Engineer: How does a nanobody grip a mostly helical surface where greasy side chains lie among charged and polar ones? That is the problem posed by this endopeptidase from Cupriavidus.

The target sequence is: MNGYDPTDIRAQERARHEQARKGEHDQRVLLDDVSRLMSRKEGRRFVRHLLGAAGTYQSCFSTNALQMAHSEGKREIGQYLLVLIQQACPERYLEMLSEHMKDERSSDRPNAN

The starting nanobody is: EVQLVESGGGLVRAGGSLRLSCAASLRTSNLIILAMGWFRQDPGKEREFVAAISRTNGGTSYPDSVKGRFTISKDNARNAVYLQMNNLKPEDTAVYYCAVGFGNIPTGLFLLYWGQGTQVTVSS

Predicted starting complex, target first:
């Protein structure tokens, strides 16, 4: 019976704080990486390609349930990428949209997600 | 409803300066302003990106054609963005449009709205 060790409680608290700090650090690194990727024209072109390939702006309805689940999984990754961009560098998304409009002979309003 | 009011355009000689202003009013319950910026367009040409700034962390972006000459800044309390344009050249002549990117972060929704534009003319 090991019920009298006050350092066990402090060790548990330190471990929880370290795990939370690691999670916050990992998220900040991810957002910094997204910002760096989006800061380059080649990076914006790649991200735009990925958003398109994921079907981010398209309906996933299908009469085949397995294919519908597959398509929804791809779209959710594209949506997550949009969330990361909004958190890290929404100004770069505006820049990316202008590059897309130039390639597609521009529109006054971007598509809604 | 989104309303954008641009001002500060005009006629200036090459090498001069202008400061554009844009204020946004946003009447929605589930969307927030994420970024603001400026685009420009000559008649018959495609709209060109000029500058943008993040509302939250102040990150900025400029194309090479204006980098070092134009500076974007913000006033979050007024939902406003400003474009300081220095060392203006005749090729900077265009209608300048304020742009607002707004959305709903949890869903990834991200929409862009434009103002009516303000004319900037740079004479040689």
């Amino acid at each position: 019976m090991n019920g009298y060790d006050p350092t066990d409680i402090r060790a548990q608290e330190r471990a929880r704080h370290e795990q939370a700090r690691k999670g916050e650090h990992d998220q900040r690194v991810l957002l910094d990486d997204v910002s760096r990727l989006m800061s380059r024209k080649e990076g914006r072109r790649f991200v735009r390609h990925l958003l398109g390939a994921a079907g981010t702006y398209q309906s996933c309805f299908s009469t085949n349930a397995l294919q519908m689940a597959h398509s929804e999984g791809k779209r959710e990754i594209g949506q997550y990428l949009l969330v990361l961009i909004q958190q890290a560098c929404p100004e770069r998304y505006l820049e990316m949209l202008s590059e897309h409009m130039k390639d597609e002979r521009s529109s006054d309003r971007p598509n809604a997600n | 409803e989104v309303q954008l009011v641009e001002s500060g355009g005009g006629l200036v000689r090459a090498g001069g300066s202008l400061r554009l202003s844009c204020a946004a009013s946003l009447r929605t319950s589930n969307l927030i302003i994420l970024a603001m910026g400026w685009f420009r367009q000559d008649p018959g040409k495609e709209r060109e990106f000029v500058a943008a700034i993040s509302r939250t962390n102040g990150g900025t972006s400029y194309p090479d054609s204006v980098k070092g000459r134009f500076t974007i800044s913000k006033d979050n309390a007024r939902n406003a963005v400003y474009l300081q344009m220095n060392n203006l050249k005749p090729e900077d002549t265009a209608v300048y449009y304020c742009a607002v990117g707004f959305g709903n972060i949890p869903t990834g929704l991200f929409l862009l709205y434009w103002g009516q534009g303000t004319q900037v003319t740079v004479s040689s």

Analyst: It has to cover the hydrocarbon while leaving polar groups a partner or access to water. Every structure and binding effect here is a computational prediction, not a measurement. Numbering is sequential along each chain, with no antibody scheme. Changes always refer to the nanobody, and each design is compared with the parent sequence, the best so far.

Engineer: What does A35E/G59N do, in CDR1 and CDR2?

Analyst: Predicted binding is sharply reduced, and no reliable pose emerges. A35 lies against target P90 and L94, where a carboxylate may be costly to bury, though G59N, near target E91, could contribute.

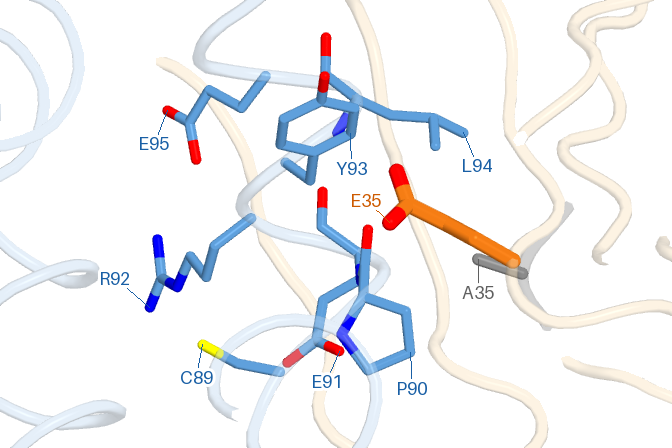
A35E laid onto the parent's pose near target P90 and L94, with the old side chain gray, the new orange and target residues blue. These views use one predicted model apiece and draw its polar contacts as dashes; some don't hold up in repeat predictions, and the text doesn't count them.

Engineer: And N57V/T107N, in CDR2 and CDR3?

Analyst: Predicted binding is reduced. Valine cannot make N57's hydrogen bond to the target's A88 backbone and rests against Q86 and Q87 instead. Nanobody position 107 loses its faint contact with target Q79, and the pose shifts.

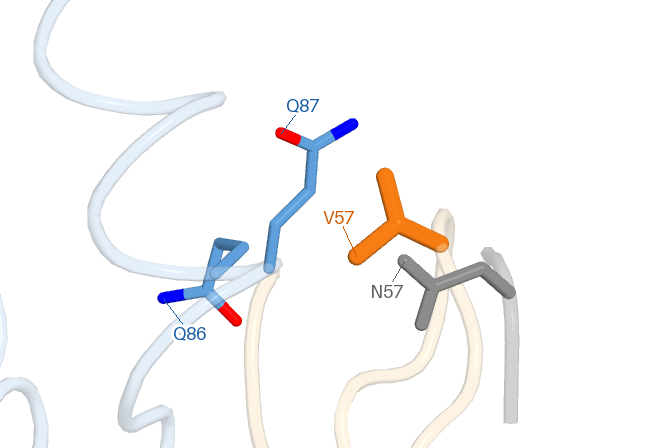
N57V beside target Q86 and Q87, with the old binder laid onto the new pose.

Engineer: What about S54F/I105S?

Analyst: This greatly reduces predicted binding, leaving no dependable pose. Phenylalanine may crowd target P90, which S54 touches, while serine removes the hydrocarbon that I105 sets against target Q86.

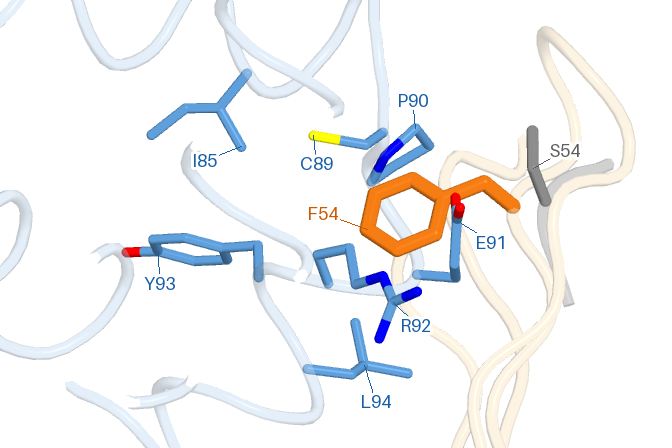
S54F laid onto the parent's pose around target P90 and E91.

Engineer: And S54V/T60W, both in CDR2?

Analyst: Predicted binding is heavily reduced, again without a credible pose. Valine removes a hydroxyl beside target P90, and tryptophan adds bulk where T60 skims target E91 and R92. Either could be responsible.

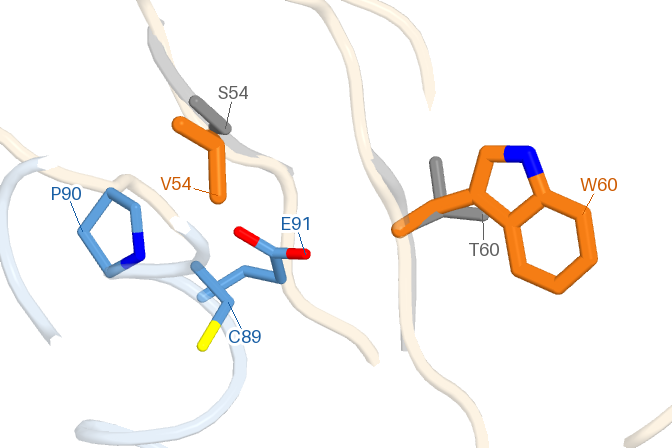
S54V/T60W laid onto the parent's pose near target C89, P90 and E91.

Engineer: How does S54N/G101L/G108D fare?

Analyst: Predicted binding is improved, and this becomes the parent sequence. N54 keeps the contact with target P90 and adds a hydrogen bond to E91. In CDR3, L101 covers target P90, Y93 and L94, where glycine only grazed L94. These gains plausibly outweigh the backbone-related hydrogen bonds lost as the pose shifts: nanobody 108 and 109 to target Q86, and N57 to target A88.

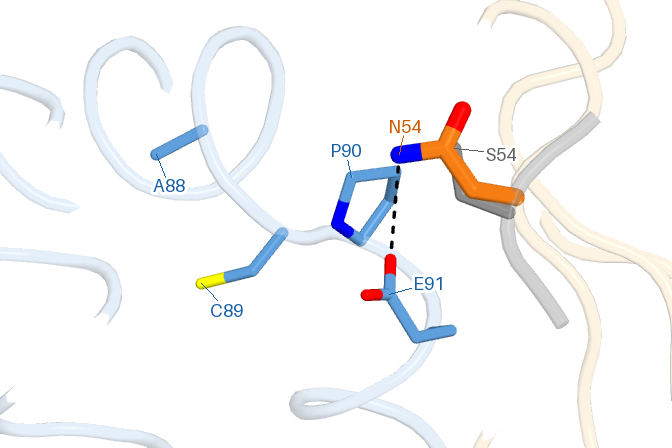
S54N beside target P90 and E91.

Engineer: What follows from L34K/D108L/F110L?

Analyst: Predicted binding is essentially unchanged. K34 meets target Q86 and P90 as leucine does, presumably through its hydrocarbon stem. L108 gains target V83, while L110 gives up I85 but keeps L82, Q86 and Y93, so gain and loss may cancel.

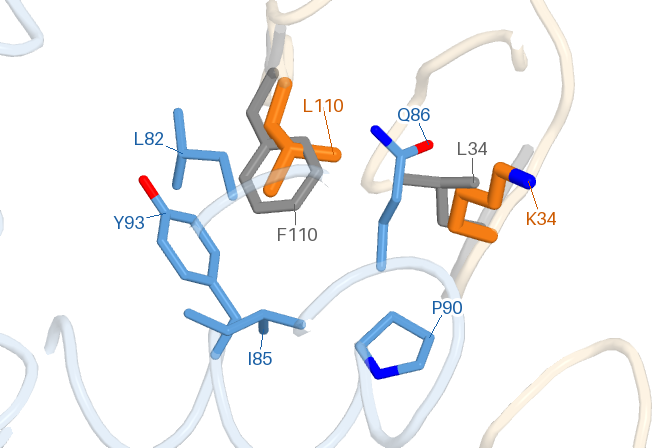
F110L and L34K with target L82, I85, Q86, P90 and Y93.

Engineer: And L34G/S61W/L112F?

Analyst: There is a large reduction in predicted binding, with no trustworthy pose. Glycine removes the side chain against target Q86 and P90, tryptophan replaces the hydroxyl bonding to target R92 and E95, and phenylalanine adds bulk near target L94 and L97. Their effects cannot be separated.

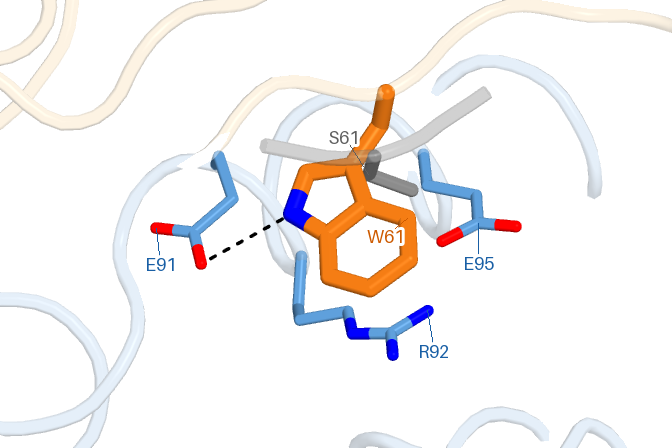
S61W near target E91, R92 and E95.

Engineer: What about L34M/G59S?

Analyst: Predicted binding stays about the same. Methionine, another flexible hydrophobe, preserves the contacts with target Q86 and P90. Serine, like glycine, only brushes target E91.

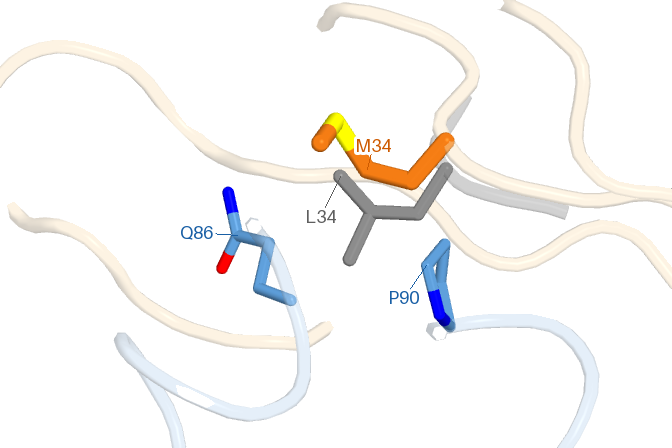
L34M beside target Q86 and P90.

Engineer: And I32N/G59Y, in CDR1 and CDR2?

Analyst: These leave predicted binding effectively unchanged. Neither residue at nanobody position 32 engages the target consistently, and even tyrosine at 59 only skims target E91, suggesting room to spare.

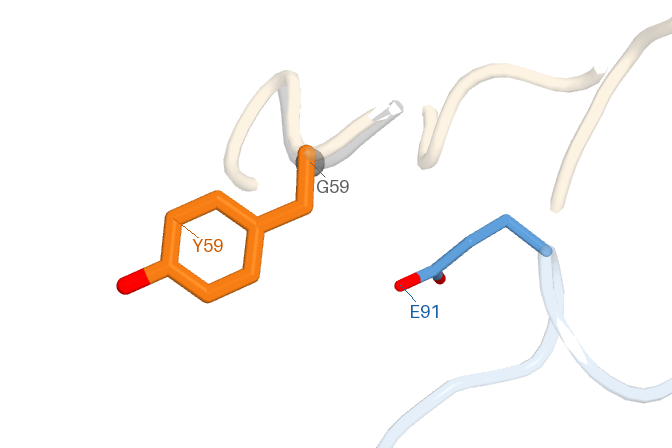
G59Y near target E91.

Engineer: What happens with L34S/A35L/M36Y, all in CDR1?

Analyst: Predicted binding is greatly reduced. S34 lets go of target Q86 and P90, and Y36 loses methionine's light touch on L94. L35 reaches target L94, but the pose shifts and nanobody S61 loses its hydrogen bond to target R92. The larger residues may be displacing the binder.

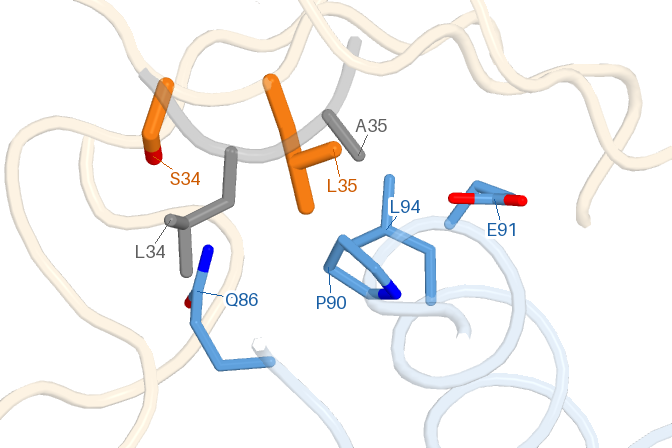
A35L and L34S with target Q86, P90, E91 and L94.

Engineer: And G37Q/F110H?

Analyst: The pair reduces predicted binding severely, and no convincing pose forms. F110 sits against target L82, I85, Q86 and Y93, a largely greasy patch that probably suits polar histidine poorly. Glutamine at 37 may also crowd target L94.

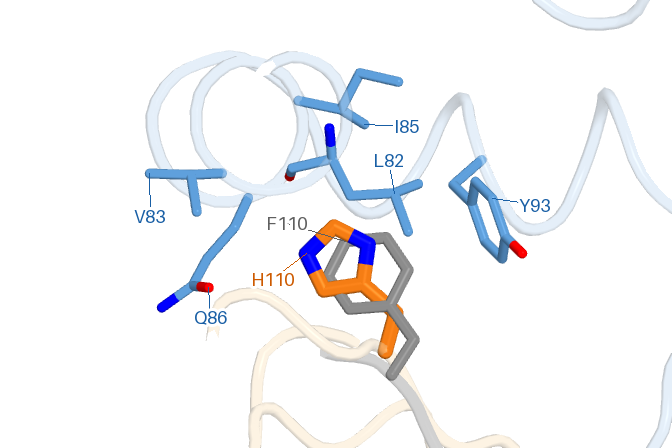
F110H laid onto the parent's pose near target L82, I85, Q86 and Y93.

Engineer: How about G59A/L112V?

Analyst: Predicted binding is improved, so both changes enter the parent sequence. A59 stays marginal to target E91, but V112 settles against target L97, which leucine only grazed. Elsewhere in CDR3, L109 meets target Y57, and the backbones of T107 and F110 hydrogen-bond to target Q79 and Y57, respectively. The shorter side chain may let the loop sit closer, although neither change appears alone.

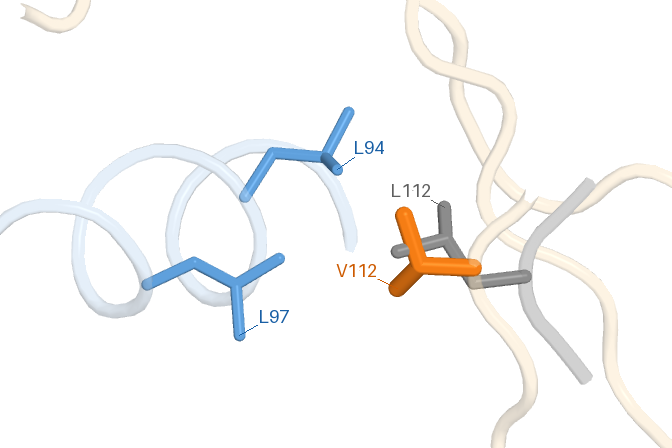
L112V beside target L94 and L97.

Engineer: What does L34Y/S61H/L111F do?

Analyst: Predicted binding is strongly reduced. Y34 retains target Q86 and P90, and F111 makes no lasting contact. H61 hydrogen-bonds to target E91 and R92 in place of R92 and E95, and nanobody T107 loses its bond to target Q79. Those losses may matter, but do not clearly explain so large a drop.

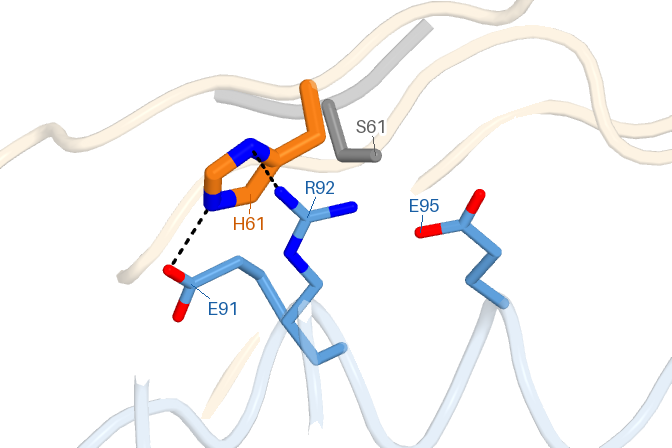
S61H with target E91, R92 and E95.

Engineer: And A59N/L101W/Y113Q?

Analyst: Here predicted binding is much reduced. W101 extends to target I85 and Q86, but the pose shifts, separating nanobody L34 from target P90, A35 from E91, and T107 from Q79. The large ring may act as a wedge. Positions 59 and 113 gain no contacts, though their effects are not isolated.

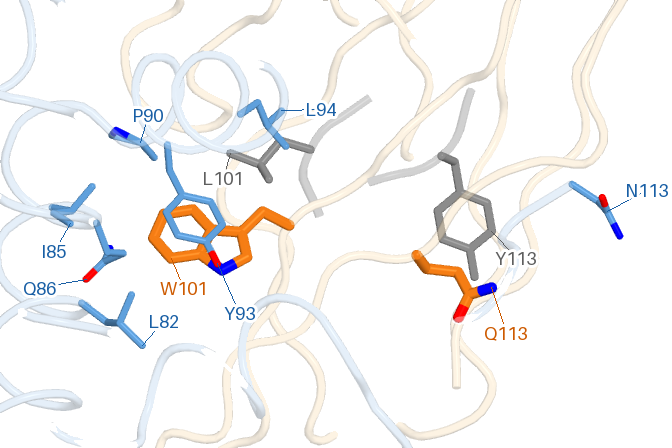
L101W/Y113Q with target residues including I85, Q86, P90, Y93 and L94.

Engineer: What about I53H/N54Y, in CDR2?

Analyst: Predicted binding is drastically reduced, with no reliable pose. Tyrosine replaces the amide that bonds to target E91 and, like phenylalanine earlier, may be too large beside P90. I53, only lightly touching E91, could matter for the loop's shape.

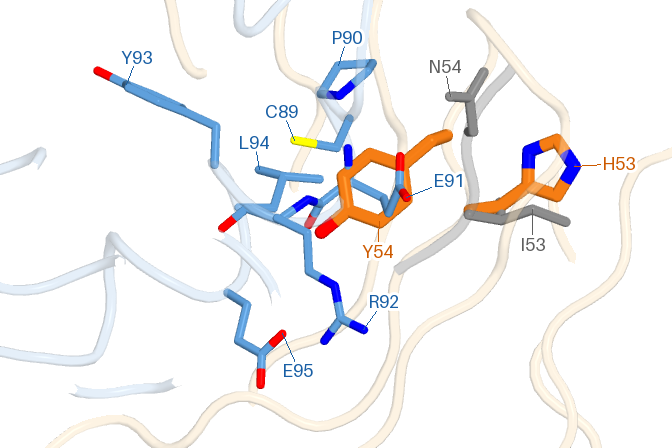
N54Y and I53H laid onto the parent's pose around target P90 and E91.

Engineer: And L34T/G103F?

Analyst: This improves predicted binding and becomes the parent sequence. T34 keeps target Q86 and P90. In CDR3, F103 covers target L82, V83 and Q86, where glycine made no consistent contact, and nanobody D108 now meets target Q79. Burying that hydrophobic surface is the likeliest explanation, though threonine may help.

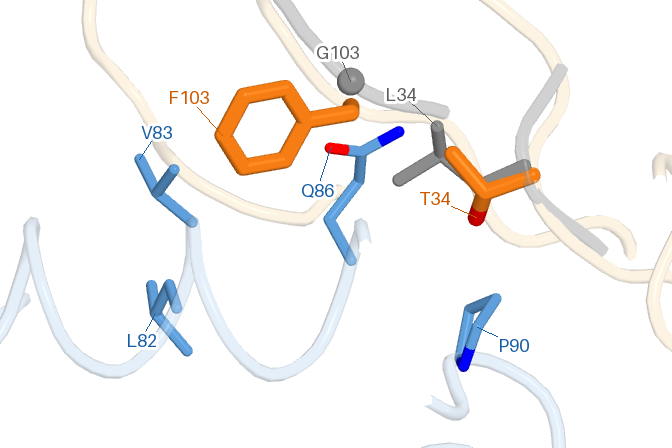
L34T/G103F with target L82, V83, Q86 and P90.

Engineer: How does S61Y/L111G fare?

Analyst: Predicted binding is steeply reduced. Y61 keeps a hydrogen bond to target E95 but loses the one to R92, and nanobody F110 loses its backbone bond to target Y57. Position 111 has no regular contact either way, but glycine could loosen CDR3.

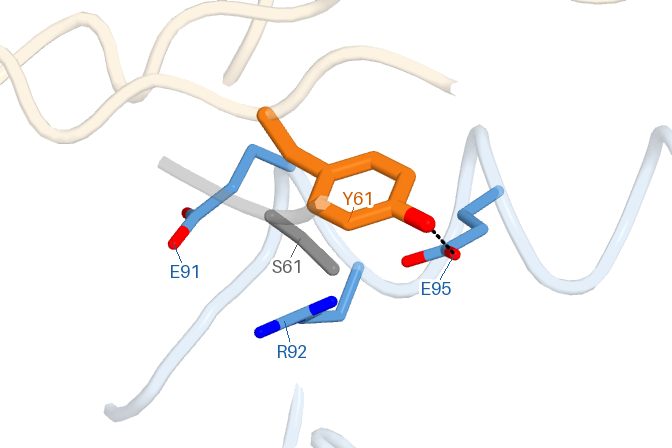
S61Y with target E91, R92 and E95.

Engineer: And I53L/F110W?

Analyst: The reduction in predicted binding is large. L53 remains marginal to target E91. W110 holds target L82 and Q86 but loses I85, Y93 and the backbone bond to Y57, while nanobody F103 loses target L82. Tryptophan seems too bulky for this patch.

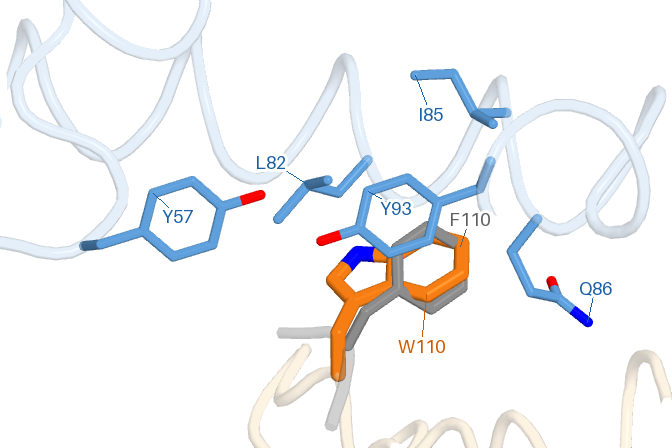
F110W with target Y57, L82, I85, Q86 and Y93.

Engineer: Which design comes out best overall?

Analyst: The one carrying L34T/S54N/G59A/G101L/G103F/G108D/L112V. Its predicted binding is greatly improved over the start, and its interface is modelled with confidence.

Its sequence is: EVQLVESGGGLVRAGGSLRLSCAASLRTSNLIITAMGWFRQDPGKEREFVAAINRTNGATSYPDSVKGRFTISKDNARNAVYLQMNNLKPEDTAVYYCAVLFFNIPTDLFLVYWGQGTQVTVSS

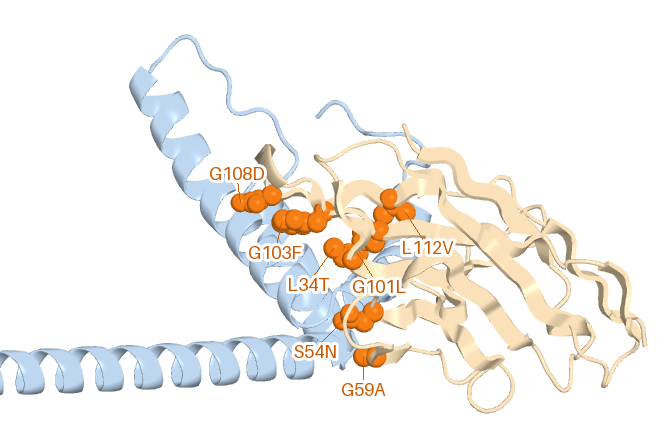
The final complex, with the target pale blue, the binder pale orange and side chains differing from the start as orange spheres.

Engineer: So what does this target want from a binder?

Analyst: The predictions favor well-fitted hydrophobic side chains along its helical face: leucine at nanobody 101 against target P90, Y93 and L94, phenylalanine at 103 against L82 and V83, and valine at 112 against L97. Position 110 suits phenylalanine against target L82, I85 and Y93, with leucine apparently tolerated. Framework F39 and F49 cover target L94, and the CDR3 backbone bonds to target Q79 and Y57.

At the charged edge, they favor small polar residues: asparagine at 54 for target E91, and serine at 61 for R92 and E95. Position 34 accepts threonine, leucine, methionine or lysine against target Q86 and P90, while 35 seems best kept as alanine.

The predictions disfavor designs with aromatic rings at 54 or 61, tryptophan at 101 or 110, histidine at 110, or glycine or serine at 34. Because changes always come in groups, each preference remains an inference.